User: The target is a Castilleja foliolosa protein annotated as Suppressor of kinetochore protein mutant. Where does this minibinder sit on it?

Target: MAAAKLRIRVEEEVFLISGPAAKLSGTIRTMLEDCDGYLITLPNIGRRTFPMIISYLEKHADVNLTDQERWNFDREFASSETDLDILRKLMIDAYYLKIETLQRVLAPKMADLLKIYSKSWIYEELRQEFEFETPGWKEELVETVLEIDWAAEDAVVRRMHEQEELEQQAKKINIQ

Starting binder: MTIEKIEELIEKLEDAKEKFTEYKNIVIKFTEPDDPDAKIVISGYQKVIEQLQARIDELEELKEELEQ

The predicted pose of the binder on its target:
């Protein structure tokens, strides 16, 4: 007998999610206490990002999933996504849905893109867009940016990635 | 410099400020509270954010002068 799927409306679309996956969202779990299998509506969730969140939740709800497979999935999650707006919306959605594990997966990915933006902005945008009109404050802004400790920044981002890997390794040890 | 160009520059500075702020907030939330590298990064980014705001304020004043 197949388990019934929950119907969840996001904007004008209705999505299906298994009960075990839905319960990994603290927000959806709380709404299930007030809704007897009727349609659940999630305001302010993105219809383009919600399918990605369903895929994440269904993968993490799979009782047959090994820790190595979960780690590989999390590492690959949204890895082809270079649009910061999509990652930002996923993070906002994960916060609203109370999916802390997804937030921790997204944070280092967003940090990677924002670090690249910061370096690119200094070399490309600042130099080209502000070259002529205000020479005094342009030089002050450049000096302030040059005081950024890029080695400290690299260490911080590296530790965000390492913290996720250490948590996965700890789960492997505890399972044994 | 025309008013239209000033508005374009303000938009670009606001966008940069938003992204620098977003990165700072991620570091605050997802690093250990007493990480010394994180404290350095947060402080450095805060200084850049303040400079960006000061430049935006100067451009807004220039825009107001030209509109008179």
């Amino acid at each position: 007998m197949a388990a019934a799927k929950l119907r969840i409306r996001v904007e004008e679309e209705v999505f299906l999610i298994s009960g075990p996956a839905a319960k990994l969202s603290g927000t959806i779990r709380t709404m299930l206490e007030d809704c007897d299998g009727y349609l659940i509506t999630l305001p302010n969730i993105g219809r383009r990002t919600f399918p990605m969140i369903i895929s994440y939740l269904e993968k993490h709800a799979d009782v047959n999933l090994t820790d190595q497979e979960r780690w590989n999935f999390d590492r690959e999650f949204a890895s082809s996504e270079t649009d910061l707006d999509i990652l930002r919306k996923l993070m906002i959605d994960a916060y609203y849905l109370k999916i802390e594990t997804l937030q921790r997966v997204l944070a280092p990915k967003m940090a990677d893109l924002l670090k690249i933006y910061s370096k690119s902005w200094i070399y490309e945008e600042l130099r080209q867009e502000f070259e002529f009109e205000t020479p005094g404050w342009k030089e002050e802004l450049v000096e302030t940016v040059l005081e950024i400790d890029w080695a400290a920044e690299d260490a911080v981002v590296r530790r965000m990635h390492e913290q996720e890997e250490l948590e996965q390794q700890a789960k492997k040890i505890n399972i044994q | 410099m025309t008013i239209e160009k000033i508005e374009e520059l303000i938009e670009k500075l606001e966008d940069a400020k938003e992204k620098f702020t977003e990165y700072k907030n991620i570091v605050i939330k997802f690093t250990e509270p007493d990480d010394p590298d994180a404290k350095i990064v947060i402080s450095g980014y805060q200084k850049v954010i303040e400079q960006l705001q000061a430049r935006i304020d100067e451009l807004e004043e220039l825009k107001e002068e030209l509109e008179q």

Advisor: Its two helices cover a mostly helical site, where nonpolar target residues such as L114, W121 and M160 lie among the charged R88, E153 and R159. All structures and binding effects here are computed, not measured. Residues named here with numbers up to 68 are the binder's; higher numbers are the target's. Each step is compared with the parent, the best design so far.

User: What do D37->N and I40->A do in helix 2?

Advisor: The pair is inferior by the score. In the parent, D37 forms a salt bridge with target R159, and I40 rests on D149 and A152. The variant cannot be placed reliably; losing either the charge or the nonpolar bulk could be responsible.

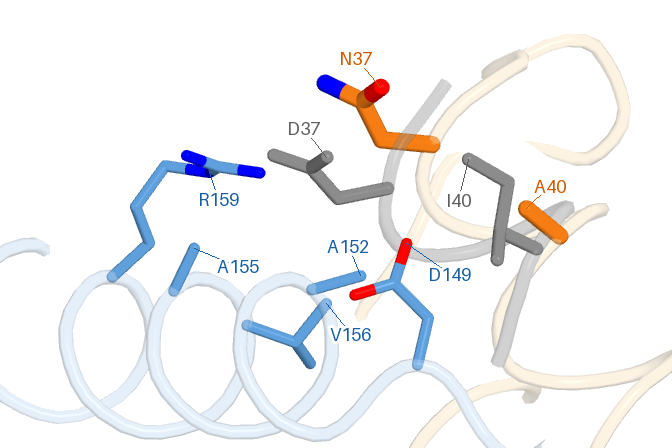
D37->N and I40->A are overlaid on the parent's pose near target D149, A152 and R159, with old side chains gray, new ones orange and target residues blue. Throughout, dashed lines are the polar contacts of just the one model drawn; the text counts only contacts that most of the models share.

User: And F30->N with I40->S?

Advisor: By the score, this is also inferior. F30, in helix 1, lies against target M91, Q103, R104, A107 and M160. Both mutations trade hydrophobic side chains for smaller polar ones, plausibly weakening the packing, but no dependable pose emerges.

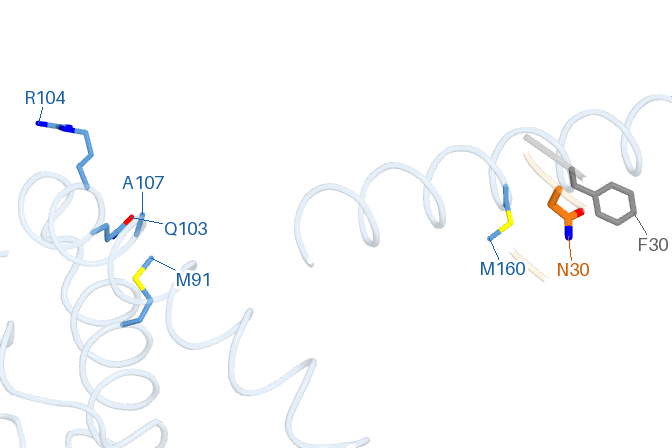
F30->N is shown among target M91, Q103, R104, A107 and M160.

User: What about K5->E?

Advisor: It is about level by the score, so the parent stays. K5, early in helix 1, only grazes target E129, and glutamate finds no lasting partner. The position seems peripheral.

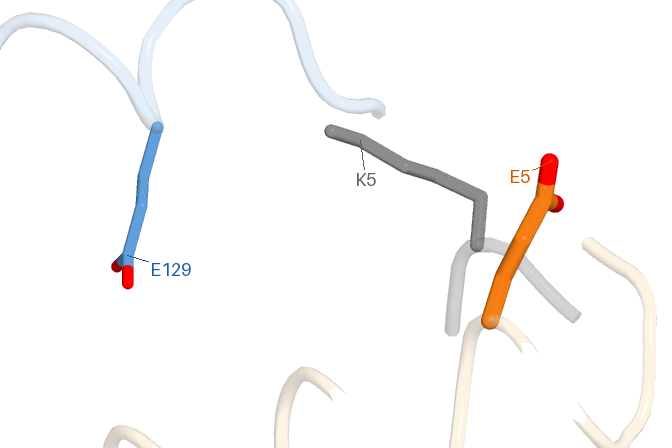
K5->E is shown beside target E129.

User: How do E22->D and F30->R fare?

Advisor: They are far inferior by the score, and the variant's placement is uncertain. E22, in helix 1, touches target L114 and forms a salt bridge with R88. Shorter aspartate may not reach, while arginine at 30 would bring positive charge near target R104.

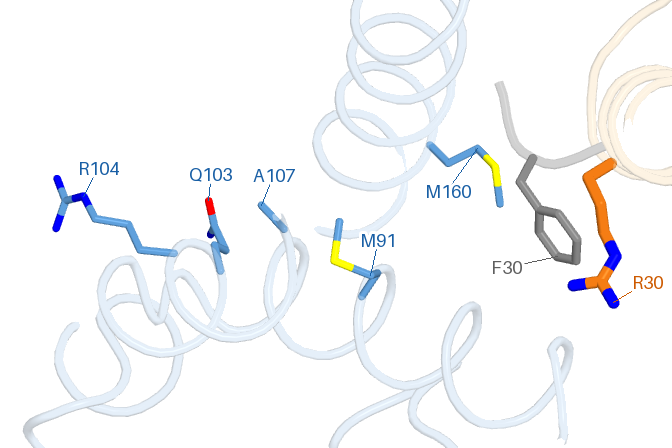
F30->R appears with target M91, Q103, R104, A107 and M160.

User: What happens with K19->M and Q51->I?

Advisor: This step is far superior by the score and becomes the parent. In helix 1, K19 touches target L84, L114 and Y117, whereas methionine lies against Y117, S118 and W121. In helix 2, position 51 shifts from target T144 to W137, E140 and L141. Nonpolar side chains probably suit these aromatic patches, though neither mutation is tested alone.

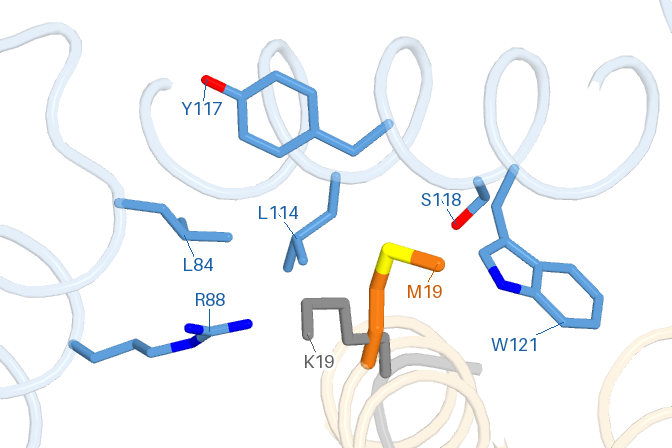
K19->M is shown with target L84, L114, Y117, S118 and W121.

User: And D37->E with R55->S?

Advisor: The result is far inferior by the score. Glutamate at 37 keeps the salt bridge to target R159 but no longer packs against it. Further along helix 2, R55's hydrogen bond to target T134 gives way to a serine contact with W137. These modest changes do not clearly explain so large a drop.

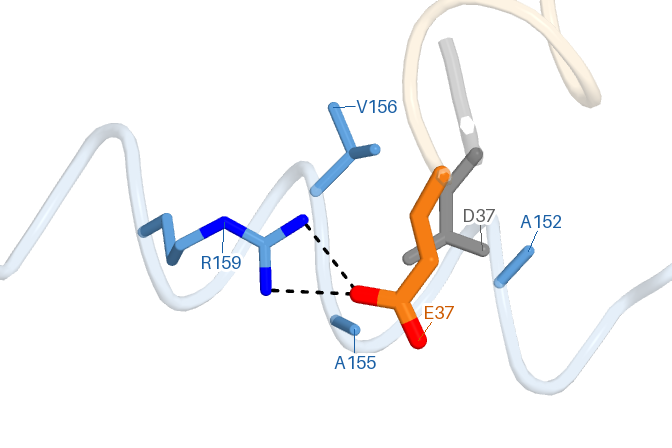
D37->E appears beside target A152, A155, V156 and R159.

User: What do M19->W and F20->V do?

Advisor: They leave the design far inferior by the score. Tryptophan still meets target Y117 and W121, exchanging S118 for R88. Neighbouring F20 covers target S118, W121 and I122, whereas valine makes no stable contact. Losing that ring is a likely cost, although the bulkier residue 19 may contribute.

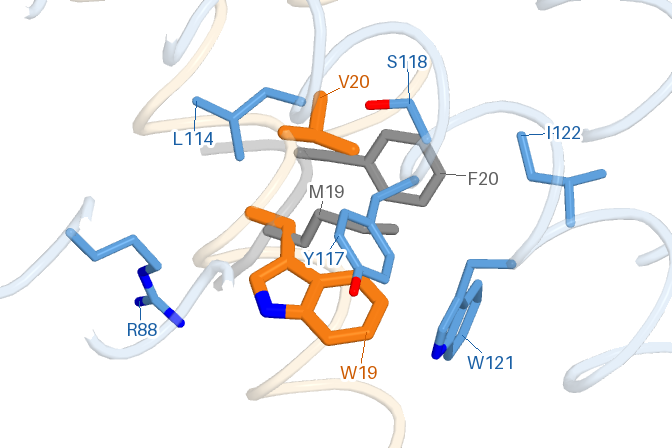
M19->W and F20->V are drawn with target R88, Y117, S118, W121 and I122.

User: How about V41->W?

Advisor: This single mutation is far inferior by the score. V41, in helix 2, sits against target A152 and E153, and with tryptophan there is no trustworthy pose. The space is probably too tight for a large ring.

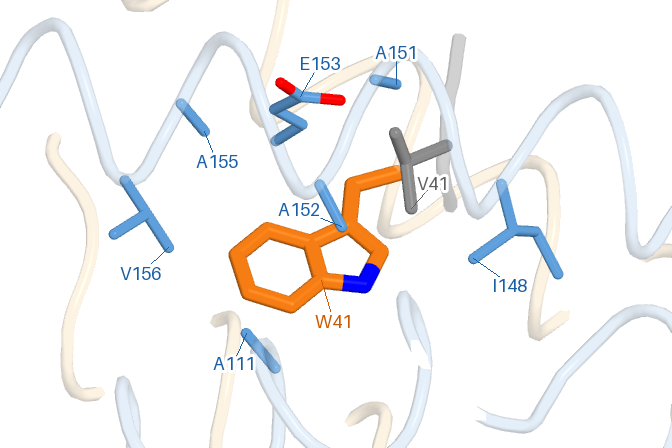
V41->W is shown near target I148, A152, E153 and V156.

User: What comes of V27->I and G44->Q?

Advisor: The pair is superior by the score and is carried forward. In helix 1, isoleucine keeps valine's contact with target V156 and also reaches M160. In helix 2, G44 only brushes target T144, while glutamine rests on I148 and hydrogen-bonds to the backbone of E147 and D149. Either or both may help by filling unused space.

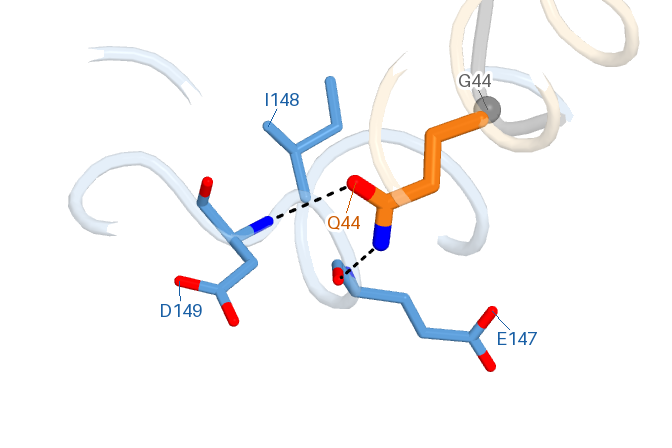
G44->Q appears with target E147, I148 and D149.

User: And K5->E together with Y23->M?

Advisor: By the score, that is far inferior. Y23, in helix 1, contacts target A111, L114, K115 and S118 and hydrogen-bonds to E153. Methionine still touches A111, L114 and E153 but lacks that bond, while position 5 loses target F132. Since K5->E is about neutral in an earlier parent, the missing tyrosine is the likelier cause.

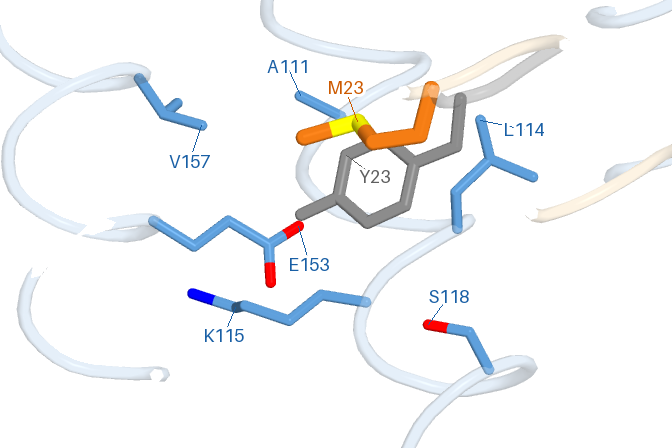
Y23->M is drawn among target A111, L114, K115, S118 and E153.

User: What does F30->N do alone?

Advisor: It is far inferior by the score. The ring's contacts with target Q103, R104 and A107 disappear, leaving asparagine against M160, and binder K29 loses its hydrogen bond to Q103. This isolates position 30 and suggests that it needs a broad nonpolar surface.

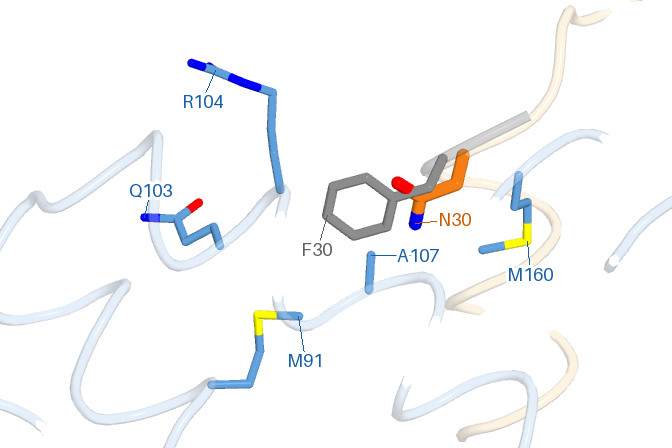
F30->N is drawn beside target Q103, R104, A107 and M160.

User: How do E22->R and V41->Y turn out?

Advisor: They are far inferior by the score, with no reliable placement on the target. Arginine at 22 would put a like charge beside target R88, where glutamate forms a salt bridge. Tyrosine at 41, like tryptophan, may crowd target A152 and E153. Either mutation could account for the drop.

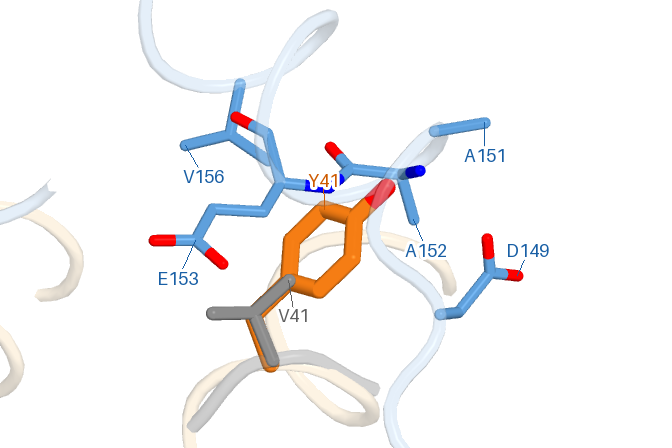
V41->Y is overlaid on the parent's pose beside target D149, A152, E153 and V156.

User: What if E22->L accompanies F30->N?

Advisor: That combination, too, is far inferior by the score. Leucine trades the salt bridge with target R88 for packing against M91, I92 and Y95. N30 now hydrogen-bonds to target Q103 and R104, but binder F20 loses S118 and I122. The new contacts apparently cannot replace the old.

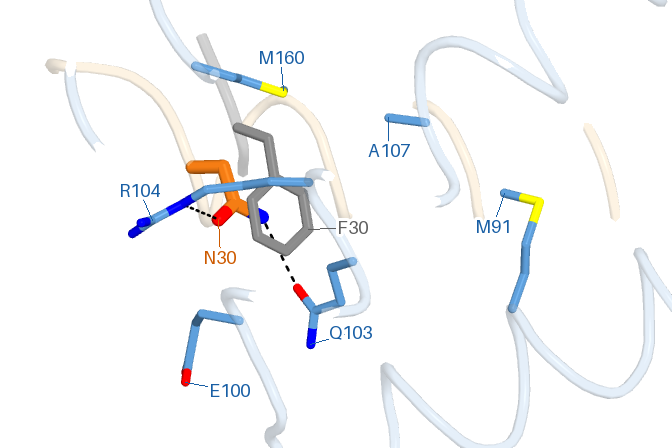
F30->N is shown with target M91, Q103, R104, A107 and M160.

User: What is the effect of F20->S and K47->D?

Advisor: The variant comes out far inferior by the score. Where phenylalanine covers target S118, W121 and I122, serine only skims I122. In helix 2, K47 rests on target T144, which aspartate hardly reaches. As with valine at 20, a smaller side chain probably leaves the hydrophobic patch uncovered, though both steps include a second mutation.

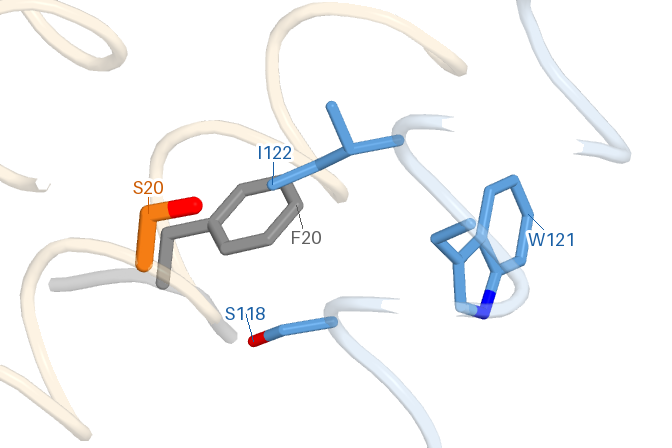
F20->S appears beside target S118, W121 and I122.

User: And A16->R with I27->L, both in helix 1?

Advisor: By the score, the pair is far inferior. Arginine keeps alanine's contact with target W121 and adds a salt bridge to E125. Leucine, however, makes only glancing contact with target V156 and M160, which isoleucine packs against. Looser packing at 27, or the bulk of arginine at 16, may outweigh the added charge pair.

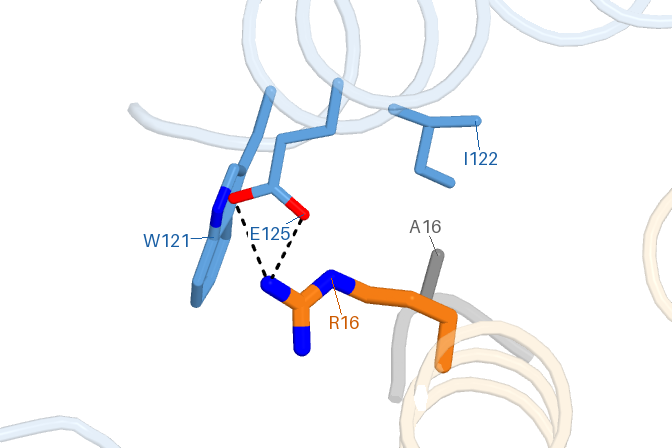
A16->R is drawn with target W121, I122 and E125.

User: Where do Y23->R and L52->M lead?

Advisor: They give a design that is far inferior by the score. Arginine forms a salt bridge with target E153 and hydrogen-bonds to the backbone of A111, but lacks tyrosine's contact with S118. In helix 2, methionine keeps leucine's contact with target W121 and adds L141, while binder F20 loses W121. The contacts alone do not settle the cause, but both replacements at 23 remove an aromatic ring, whose rigid shape may matter.

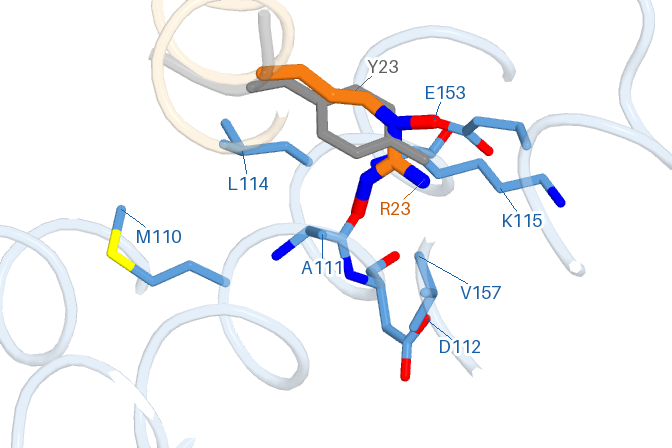
Y23->R is shown among target A111, L114, K115 and E153.

User: What does Y45->K do?

Advisor: It is superior by the score and becomes the parent. Y45, in helix 2, lies against target S118 and E153 and hydrogen-bonds to the latter. Lysine replaces these contacts with a salt bridge to E153. Pairing with that negative charge plausibly outweighs the lost packing, which includes binder Y23's contacts with target A111 and S118.

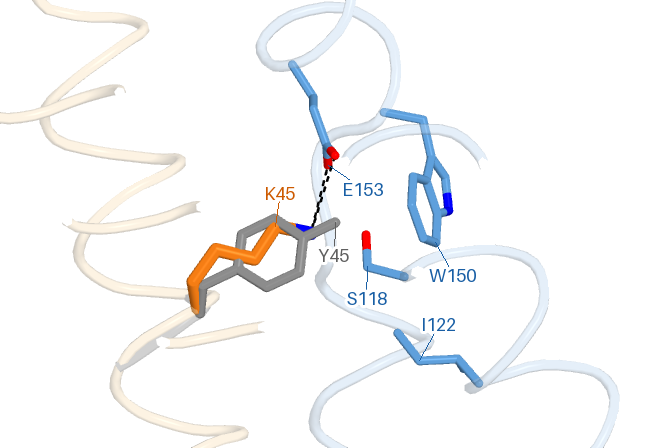
Y45->K appears with target S118, I122, W150 and E153.

User: Which design is best overall?

Advisor: It is this last parent, carrying K19->M, V27->I, G44->Q, Y45->K and Q51->I. It is far superior to the starting binder by the score, and its interface is predicted with confidence.

Final binder: MTIEKIEELIEKLEDAKEMFTEYKNIIIKFTEPDDPDAKIVISQKQKVIEILQARIDELEELKEELEQ

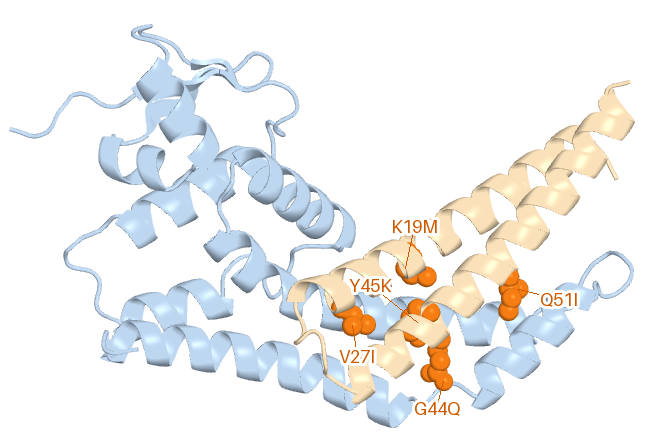
The whole final complex is shown with the target pale blue, the binder pale orange and the side chains that differ from the start as orange spheres.

User: What does this target want from a binder?

Advisor: On helix 1, the predictions favor three aromatic side chains: F20 against target W121 and I122, Y23 between L114 and E153, and F30 over A107 and its neighbours. The evidence is most direct for F30. Beside them, the best design has medium-sized nonpolar residues at 19 and 27, and E22 paired with target R88.

On helix 2, they favor compact valine at 41 and positive lysine at 45, facing target E153. D37 pairing with target R159, Q44 reaching the loop backbone and nonpolar I51 on L141 also appear useful, although none is changed alone.

The predictions argue against large rings at 41 and against replacing the helix 1 aromatics with smaller or charged residues. An added salt bridge or hydrogen bond does not necessarily make up for disturbed packing.